Side-chain chemistry of a minibinder against a bacterial ABM domain protein

The site on this bacterial ABM domain-containing protein mixes nonpolar side chains with glutamines and acidic residues, spread over helices, a loop and a strand. A binder has to cover the nonpolar surface without leaving the neighbouring polar groups cut off from water or a hydrogen-bond partner.

Target sequence: MSHHSHHSHPLVALARVRAQPARRRALQDALAALVEPSRAEEGCFDYTPFELLEEPGTFYVRETWADQEALDFHLATPHFQAFAARFADLLAEPIRLIPLREVPFTATAEPA

Starting design, a helical minibinder of 94 residues: SKEETKRKKKEFSELADQFIAVAKKIQANPNNEKAKAEAKKLFVAAMKVVLQLIKANGPDVIDKALLRKFAEVERSFHKAFGEIDYALLLEASQ

Predicted structure:
Amino acid sequence: MSHHSHHSHPLVALARVRAQPARRRALQDALAALVEPSRAEEGCFDYTPFELLEEPGTFYVRETWADQEALDFHLATPHFQAFAARFADLLAEPIRLIPLREVPFTATAEPA
Amino acid sequence: SKEETKRKKKEFSELADQFIAVAKKIQANPNNEKAKAEAKKLFVAAMKVVLQLIKANGPDVIDKALLRKFAEVERSFHKAFGEIDYALLLEASQ
């Protein structure tokens, strides 16, 4: 069953999440609280928050989902909904999802 | 209260069903701008109910039936609009 995927490429994205001026630490804590429950979802392959060093209070979450259905499910989970209930309290602006495609790579040399 | 929680869960389910029905019209005709506007209003109304439930009761208020309905709403939104609208979620959280 571990290789039973649904024929689509995994969805890879960065989610930009920007705190209100006084809410940097609260947003950091909220994002940290999402890591374990999100990674426990069957369709989650990666969920890793980062803070942008040059702009404290701006975060990027690196996310990888098995497919679109997995991402739609994530948005319905209790842990995501608890976070969404705090958007107006925490966020300076709506989350921006930035979809990505992996650049193809073909190895032509063996490592030393 | 348990009575208020039950009433709000029913309210969410009814708004969710209305949204899903309108979202199917958009799937059938992606140029139906009136349906798109109505769907967005219904989505925000439905999300407001569930987010307020969570604010009042914590996330454990989301039982399996609510989760399934919510997942159907999210899937229907994506099918109709091709994306997730985080601005509508921010609006609903207010």
């Amino acid at each position: 069953m571990s290789h039973h995927s649904h024929h689509s490429h995994p969805l890879v994205a960065l989610a930009r999440v920007r705190a209100q001026p006084a809410r940097r630490r609260a947003l950091q804590d909220a994002l940290a609280a999402l890591v374990e429950p999100s990674r426990a979802e069957e369709g989650c392959f990666d969920y890793t928050p980062f803070e942008l060093l040059e702009e404290p209070g701006t975060f990027y979450v690196r996310e990888t989902w098995a497919d679109q259905e997995a991402l739609d499910f994530h948005l319905a989970t209790p842990h995501f909904q608890a976070f969404a209930a705090r958007f107006a309290d925490l966020l300076a602006e709506p989350i921006r999802l930035i979809p990505l495609r992996e650049v193809p790579f073909t190895a032509t040399a063996e490592p030393a | 209260s348990k009575e208020e929680t039950k009433r709000k869960k029913k309210e969410f389910s009814e708004l969710a069903d209305q949204f899903i029905a309108v979202a199917k019209k958009i799937q059938a005709n992606p140029n139906n701008e009136k349906a798109k506007a109505e769907a967005k209003k219904l989505f925000v109304a439905a999300m407001k109910v569930v987010l307020q439930l969570i604010k009042a009761n914590g996330p454990d208020v989301i039982d399996k039936a609510l989760l399934r309905k919510f997942a159907e709403v999210e899937r229907s939104f994506h099918k109709a609009f091709g994306e997730i609208d985080y601005a509508l979620l921010l609006e609903a959280s207010q």

All structures and binding outcomes here are computational predictions, and none comes from an assay. Each variant is made from the best design so far, called the parent, and compared with it. Mutations are always in the binder.

The first variant changes leucine 67 to aspartate in helix 3, where the leucine rests against target Phe73 and Ala76. Predicted affinity is far lower, and no reliable bound arrangement emerges. The likely cost is that of placing a carboxylate against a nonpolar patch.

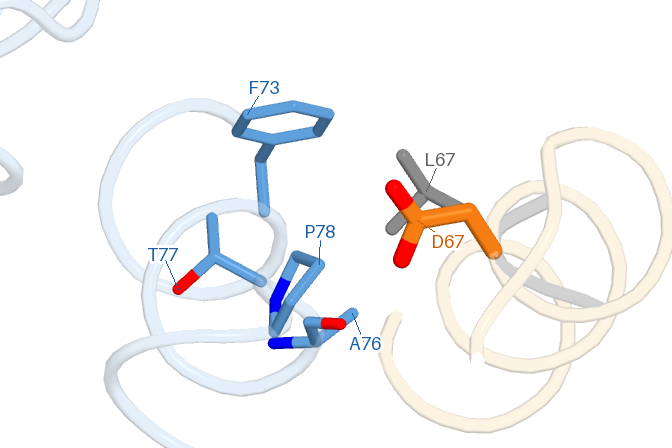
Leucine 67 to aspartate, overlaid on the parent's pose near target Phe73 and Ala76, with the old side chain gray, the new one orange and target residues blue. Only one of the repeated predictions is pictured each time, with dashes for its possible hydrogen bonds; some don't hold up in repeat predictions, and the text doesn't count them.

In helix 4, leucine 90 to isoleucine is paired with serine 93 to tyrosine. Leu90 touches target Phe87, Ala88, Glu93 and Pro94, while Ser93 meets target Ala85 and Phe87 and hydrogen-bonds to the Ala88 backbone. The pair lowers predicted affinity sharply, leaving the binder's placement uncertain. Tyrosine may be too large for the serine's space, or isoleucine may branch too near the backbone.

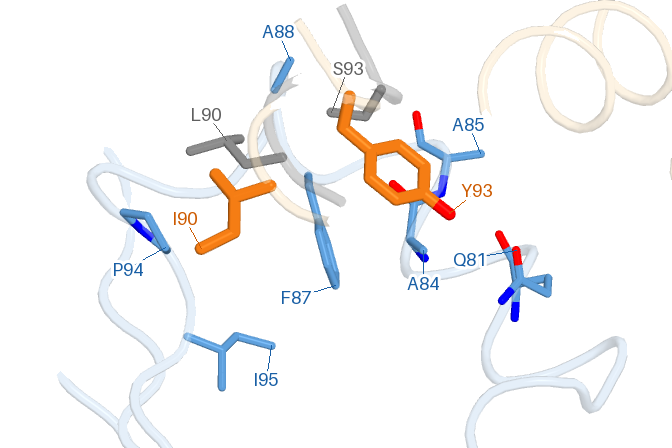
Serine 93 to tyrosine and leucine 90 to isoleucine, overlaid on the parent's pose near target Ala85, Phe87, Ala88 and Pro94.

The next variant combines leucine 51 to tryptophan with arginine 75 to tyrosine. Leu51, in helix 2, lies against target Gln81, Ala84 and Ala85, and Arg75, in helix 3, only grazes target Asp72. Predicted affinity is much lower, with no dependable model of the complex. Crowding by the bulky indole is plausible, though the tyrosine could also contribute.

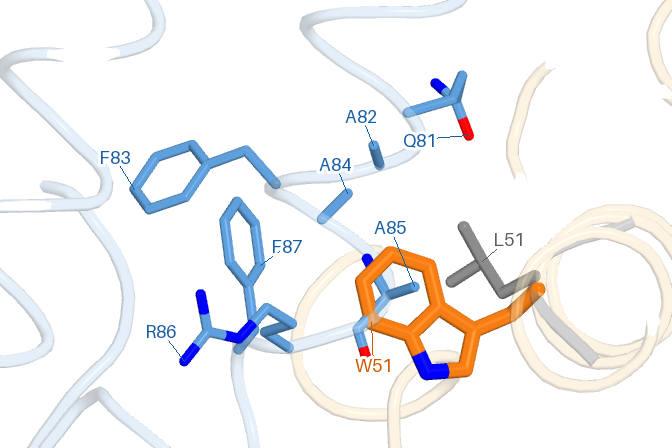
Leucine 51 to tryptophan, overlaid on the parent's pose near target Gln81, Ala84 and Ala85.

Alanine 87 to phenylalanine enlarges a helix 4 residue that touches target Pro94. Predicted affinity is about the same, so the parent stays. The ring meets the same proline, and elsewhere binder Arg75 gains a salt bridge with target Glu69, without evident net benefit.

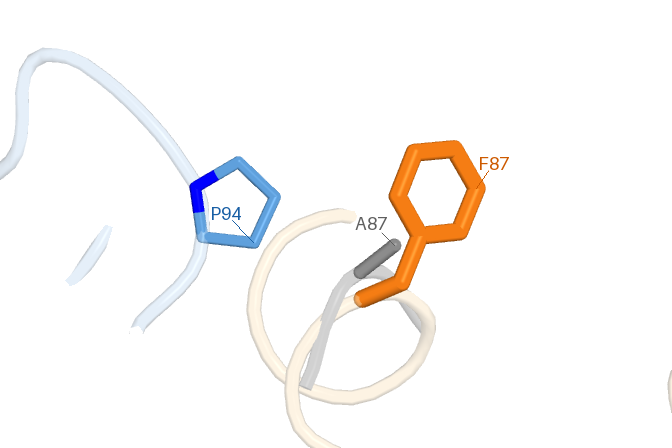
Alanine 87 to phenylalanine beside target Pro94.

Leucine 67 to proline comes together with leucine 89 to valine. Leu67 covers target Phe73 and Ala76, and Leu89, in helix 4, contacts target Phe87. This variant has far lower predicted affinity and cannot be placed reliably. Proline lacks a backbone amide hydrogen and probably disturbs helix 3, while the shorter valine may fall short of its partner.

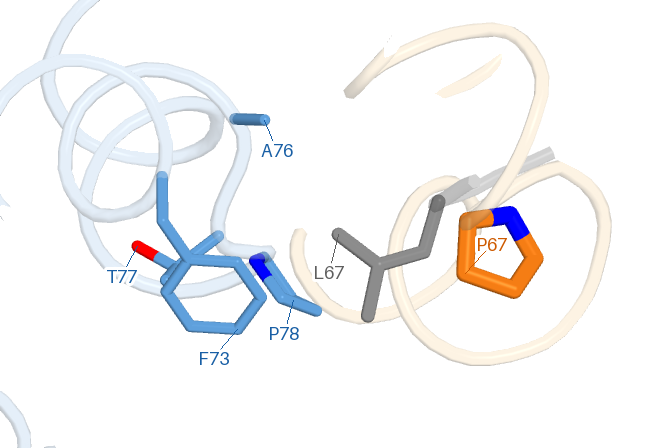
Leucine 67 to proline, overlaid on the parent's pose near target Phe73 and Ala76.

Histidine 78 to arginine replaces a helix 3 residue that lies against target Gln68 and hydrogen-bonds to it. There is little change in predicted affinity, and the mutation is not kept. The binder sits differently, with the arginine just brushing target Asp72 and Phe73. The histidine's hydrogen bond seems dispensable, although the altered pose clouds the comparison.

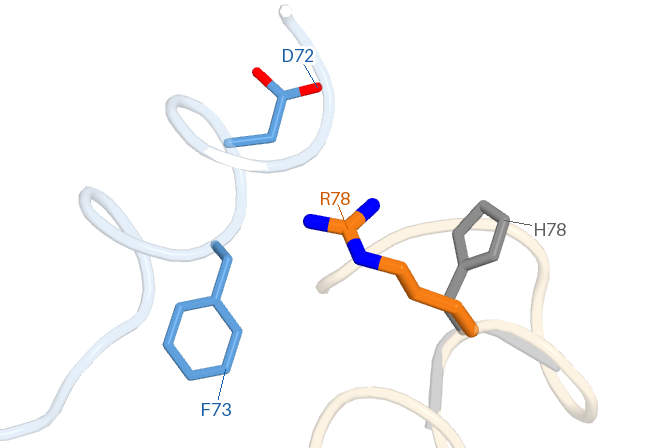
Histidine 78 to arginine near target Asp72 and Phe73, with the parent overlaid on the variant's pose.

Another variant joins lysine 55 to tyrosine with isoleucine 62 to tryptophan. Lys55, in helix 2, touches target Ala85, and Ile62, in the following loop, sits against target Pro78 and Gln81. Predicted affinity drops steeply, and the new contacts cannot be assigned. Both mutations bring large rings close to a target helix, so either could obstruct the fit.

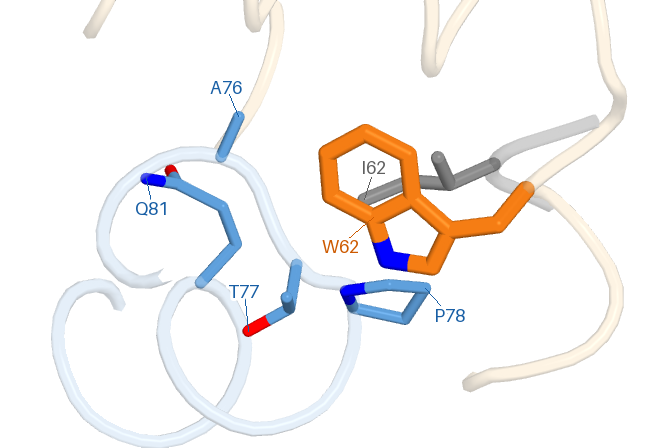
Isoleucine 62 to tryptophan, overlaid on the parent's pose near target Pro78 and Gln81.

Alanine 87 to leucine returns to the position facing target Pro94. Predicted affinity holds level, and the alanine stays. Like phenylalanine, leucine reaches only that proline, suggesting that extra bulk here finds little more surface to cover.

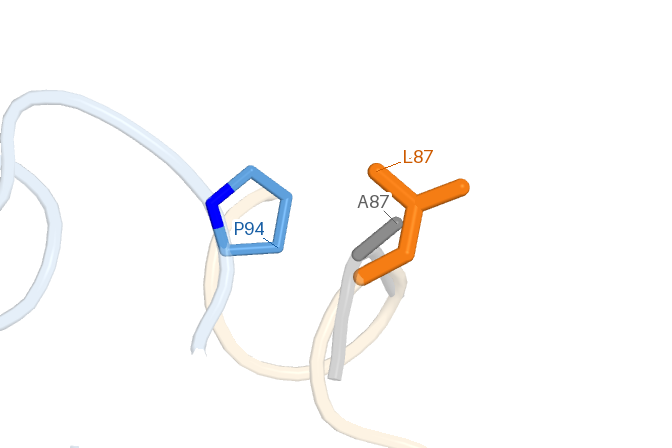
Alanine 87 to leucine beside target Pro94.

Histidine 78 to asparagine is tried with leucine 90 to valine. His78 hydrogen-bonds to target Gln68, and Leu90 fits among target Phe87, Ala88, Glu93 and Pro94. The result is much lower predicted affinity, without a trustworthy pose. Since position 78 tolerates arginine, suspicion falls more on valine leaving the leucine's space underfilled, but neither mutation is tested alone.

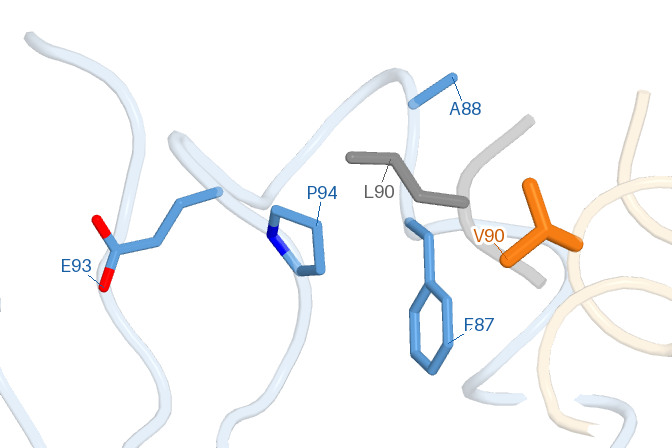
Leucine 90 to valine among target Phe87, Ala88, Glu93 and Pro94.

Tyrosine 86 to tryptophan and alanine 87 to leucine alter neighbours in helix 4. The tyrosine contacts target Leu75 and Ile95, and the alanine target Pro94. Predicted affinity is far lower, and the binding mode is unresolved. Because Leu87 alone is neutral, the tryptophan is the likelier cause, perhaps too bulky in itself or beside the new leucine.

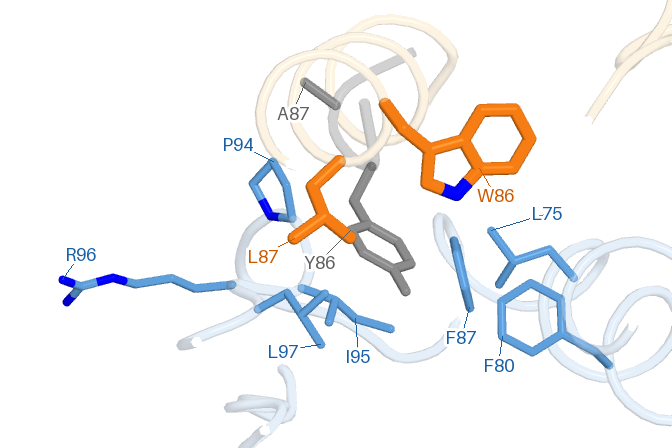
Tyrosine 86 to tryptophan and alanine 87 to leucine, overlaid on the parent's pose near target Leu75, Pro94 and Ile95.

Leucine 51 to asparagine is paired with histidine 78 to tyrosine. Leu51 touches target Gln81, Ala84 and Ala85, and His78 hydrogen-bonds to target Gln68. Predicted affinity is higher, and this variant becomes the parent. Asn51 touches only target Ala85, and Tyr78 lies against Gln68 without the hydrogen bond. Binder Leu89 gains contact with target Phe80, while binder Lys55 leaves Ala85. A small resettling of the binder might explain the gain, but the contacts do not show which mutation is responsible.

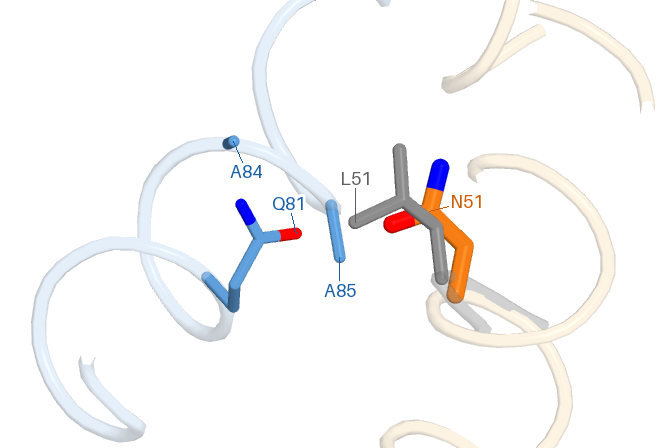
Leucine 51 to asparagine near target Gln81, Ala84 and Ala85.

On this parent, arginine 75 to serine accompanies isoleucine 84 to leucine. Arg75 now forms a salt bridge with target Asp72, and Ile84, in the loop before helix 4, touches target Leu71 and Leu75. Predicted affinity hardly moves, and neither mutation is carried forward. Ser75 only skims Asp72, Leu84 keeps both leucine contacts, and binder Leu89 loses target Phe80. The salt bridge seems to add little, possibly because water competes for both charges.

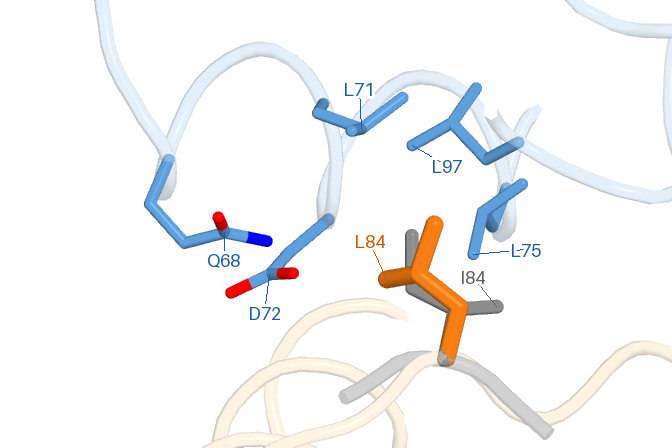
Isoleucine 84 to leucine near target Leu71 and Leu75.

Leucine 67 to phenylalanine is combined with leucine 90 to aspartate. Leu67 rests on target Phe73 and Ala76, and Leu90 on target Phe87, Ala88 and Pro94. A large fall in predicted affinity follows, with no convincing bound structure. Burying aspartate among nonpolar groups is probably costly, and the ring at position 67 may also fit poorly.

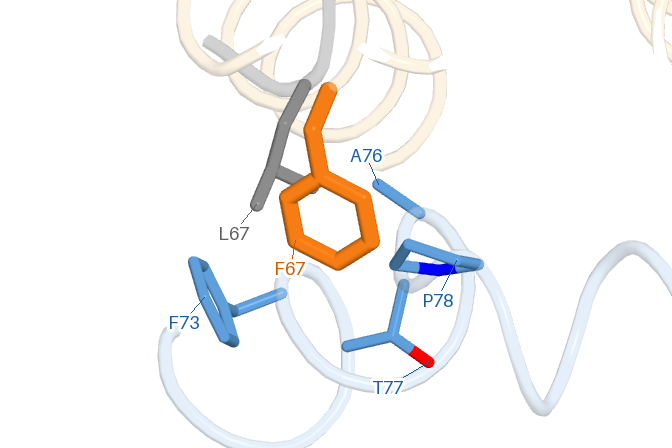
Leucine 67 to phenylalanine, overlaid on the parent's pose near target Phe73 and Ala76.

Glutamate 74 to methionine changes a helix 3 residue lying against target Asp72 and Leu75. The variant has higher predicted affinity and becomes the parent. Methionine keeps both partners, while binder Ile84 loses contact with target Leu71. The likely benefit is chemical: a negative charge beside Asp72 is removed, and Leu75 gets a flexible nonpolar neighbour of similar length.

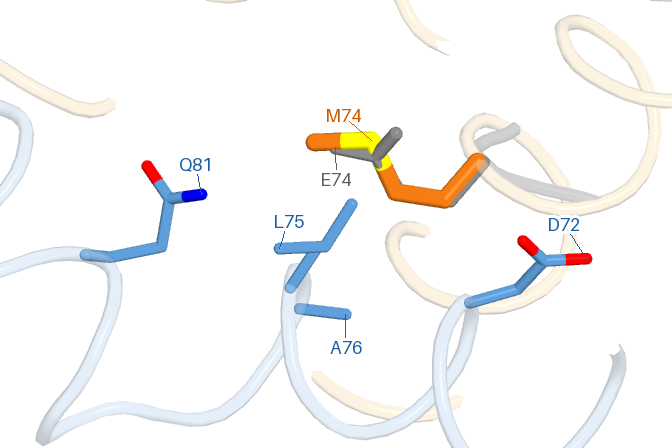
Glutamate 74 to methionine near target Asp72 and Leu75.

Leucine 90 to phenylalanine puts a ring where the leucine meets target Phe87, Ala88 and Pro94. Predicted affinity is essentially unchanged, so leucine remains. Phenylalanine keeps those contacts and also reaches target Leu91 and Glu93. There appears to be room for a larger nonpolar group, though the wider contact brings no advantage.

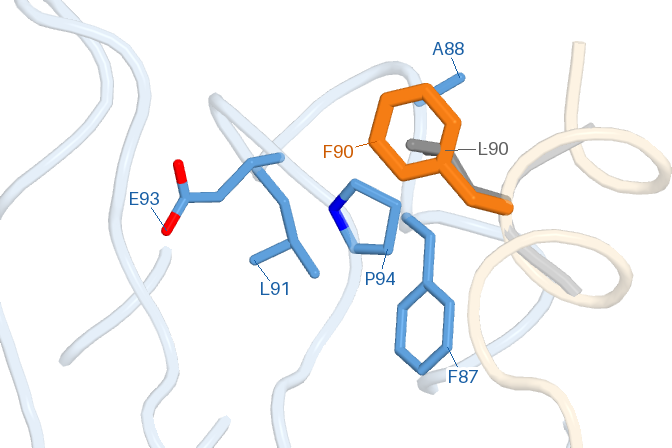
Leucine 90 to phenylalanine among target Phe87, Ala88, Leu91, Glu93 and Pro94.

Tyrosine 78 to arginine replaces the ring lying against target Gln68. Predicted affinity stays close to the parent's, and tyrosine is retained. Arg78 still touches Gln68 and forms a salt bridge with target Asp72, but binder Arg75 loses its own bridge to that aspartate. One ion pair probably just substitutes for the other.

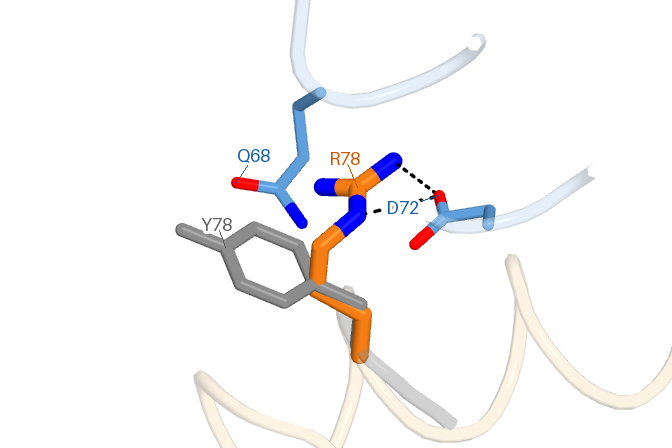
Tyrosine 78 to arginine near target Gln68 and Asp72.

Tyrosine 86 to phenylalanine removes the hydroxyl from a ring that, in this parent, contacts target Ile95. Predicted affinity is similar, and the parent stands. Phe86 touches target Leu75 as well as Ile95, while binder Leu89 loses target Phe80. The hydroxyl therefore seems unnecessary.

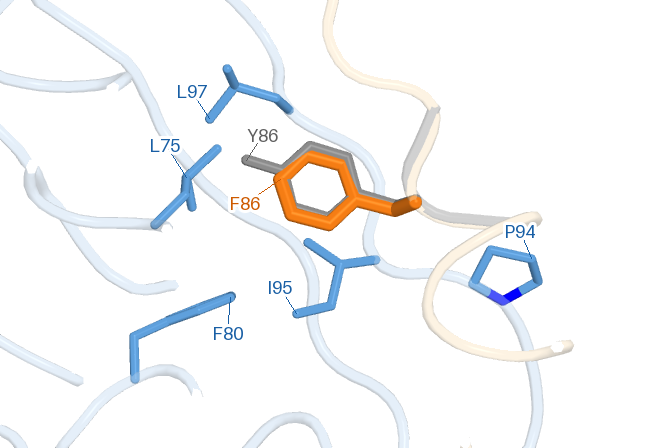
Tyrosine 86 to phenylalanine near target Leu75, Phe80 and Ile95.

Methionine 74 to isoleucine comes with isoleucine 84 to leucine. Met74 touches target Asp72 and Leu75, and Ile84 shares that leucine. Predicted affinity is far lower, and the model gives no secure placement. Leu84 is tolerated in an earlier variant, which points toward Ile74. Unlike glutamate and methionine, it branches at the beta carbon and may crowd the interface, although the two mutations could also interfere with each other.

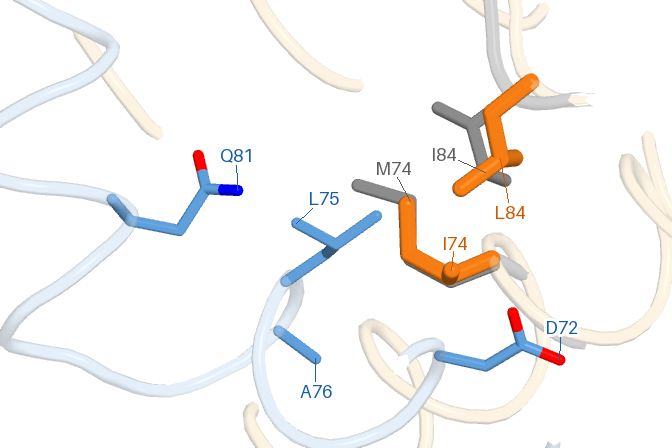
Methionine 74 to isoleucine and isoleucine 84 to leucine, overlaid on the parent's pose near target Asp72 and Leu75.

The best design overall carries leucine 51 to asparagine, glutamate 74 to methionine and histidine 78 to tyrosine. Its predicted affinity is far higher than the starting design's, and its interface is modelled with confidence.

Final sequence: SKEETKRKKKEFSELADQFIAVAKKIQANPNNEKAKAEAKKLFVAAMKVVNQLIKANGPDVIDKALLRKFAEVMRSFYKAFGEIDYALLLEASQ

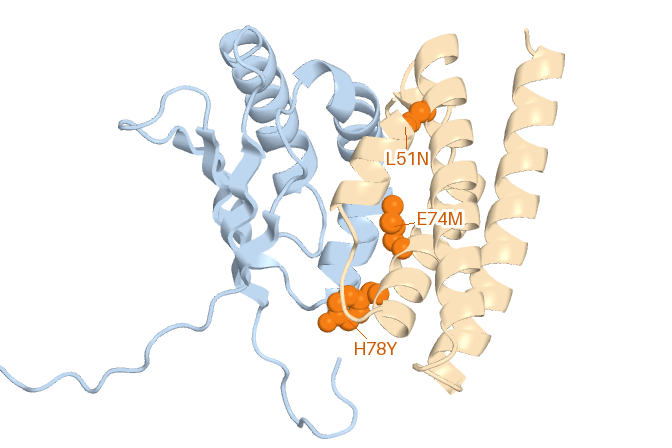
The whole final complex, with the target pale blue, the binder pale orange and the side chains that differ from the start as orange spheres.

Against this target, the predictions favor a largely nonpolar binder face with closely matched side-chain sizes. In helix 3, that means leucine at 67 against target Phe73 and Ala76, and a flexible, uncharged methionine at 74 against target Asp72 and Leu75, the only gain traced to a single mutation. In helix 4, it means tyrosine or phenylalanine at 86 against target Ile95, leucine at 89 against target Phe80 and Phe87, leucine or phenylalanine at 90 near target Phe87 and Pro94, and a small serine at 93 that hydrogen-bonds to the target backbone. Binder Ile54, Pro59, Ile62 and Phe70 cover the region around target Pro78 and Gln81, though of these only Ile62 is varied.

Binder Asn51 and Tyr78 are favored as a pair. Positions 75, 78, 84 and 87 accept some substitutions, and added salt bridges or broader contacts do not necessarily raise predicted affinity. The predictions most directly disfavor aspartate at 67. On the weaker evidence of paired mutations, they also argue against proline at 67, aspartate at 90, beta-branched residues at 74 or 90, tryptophan at 51, 62 or 86, and tyrosine at 93.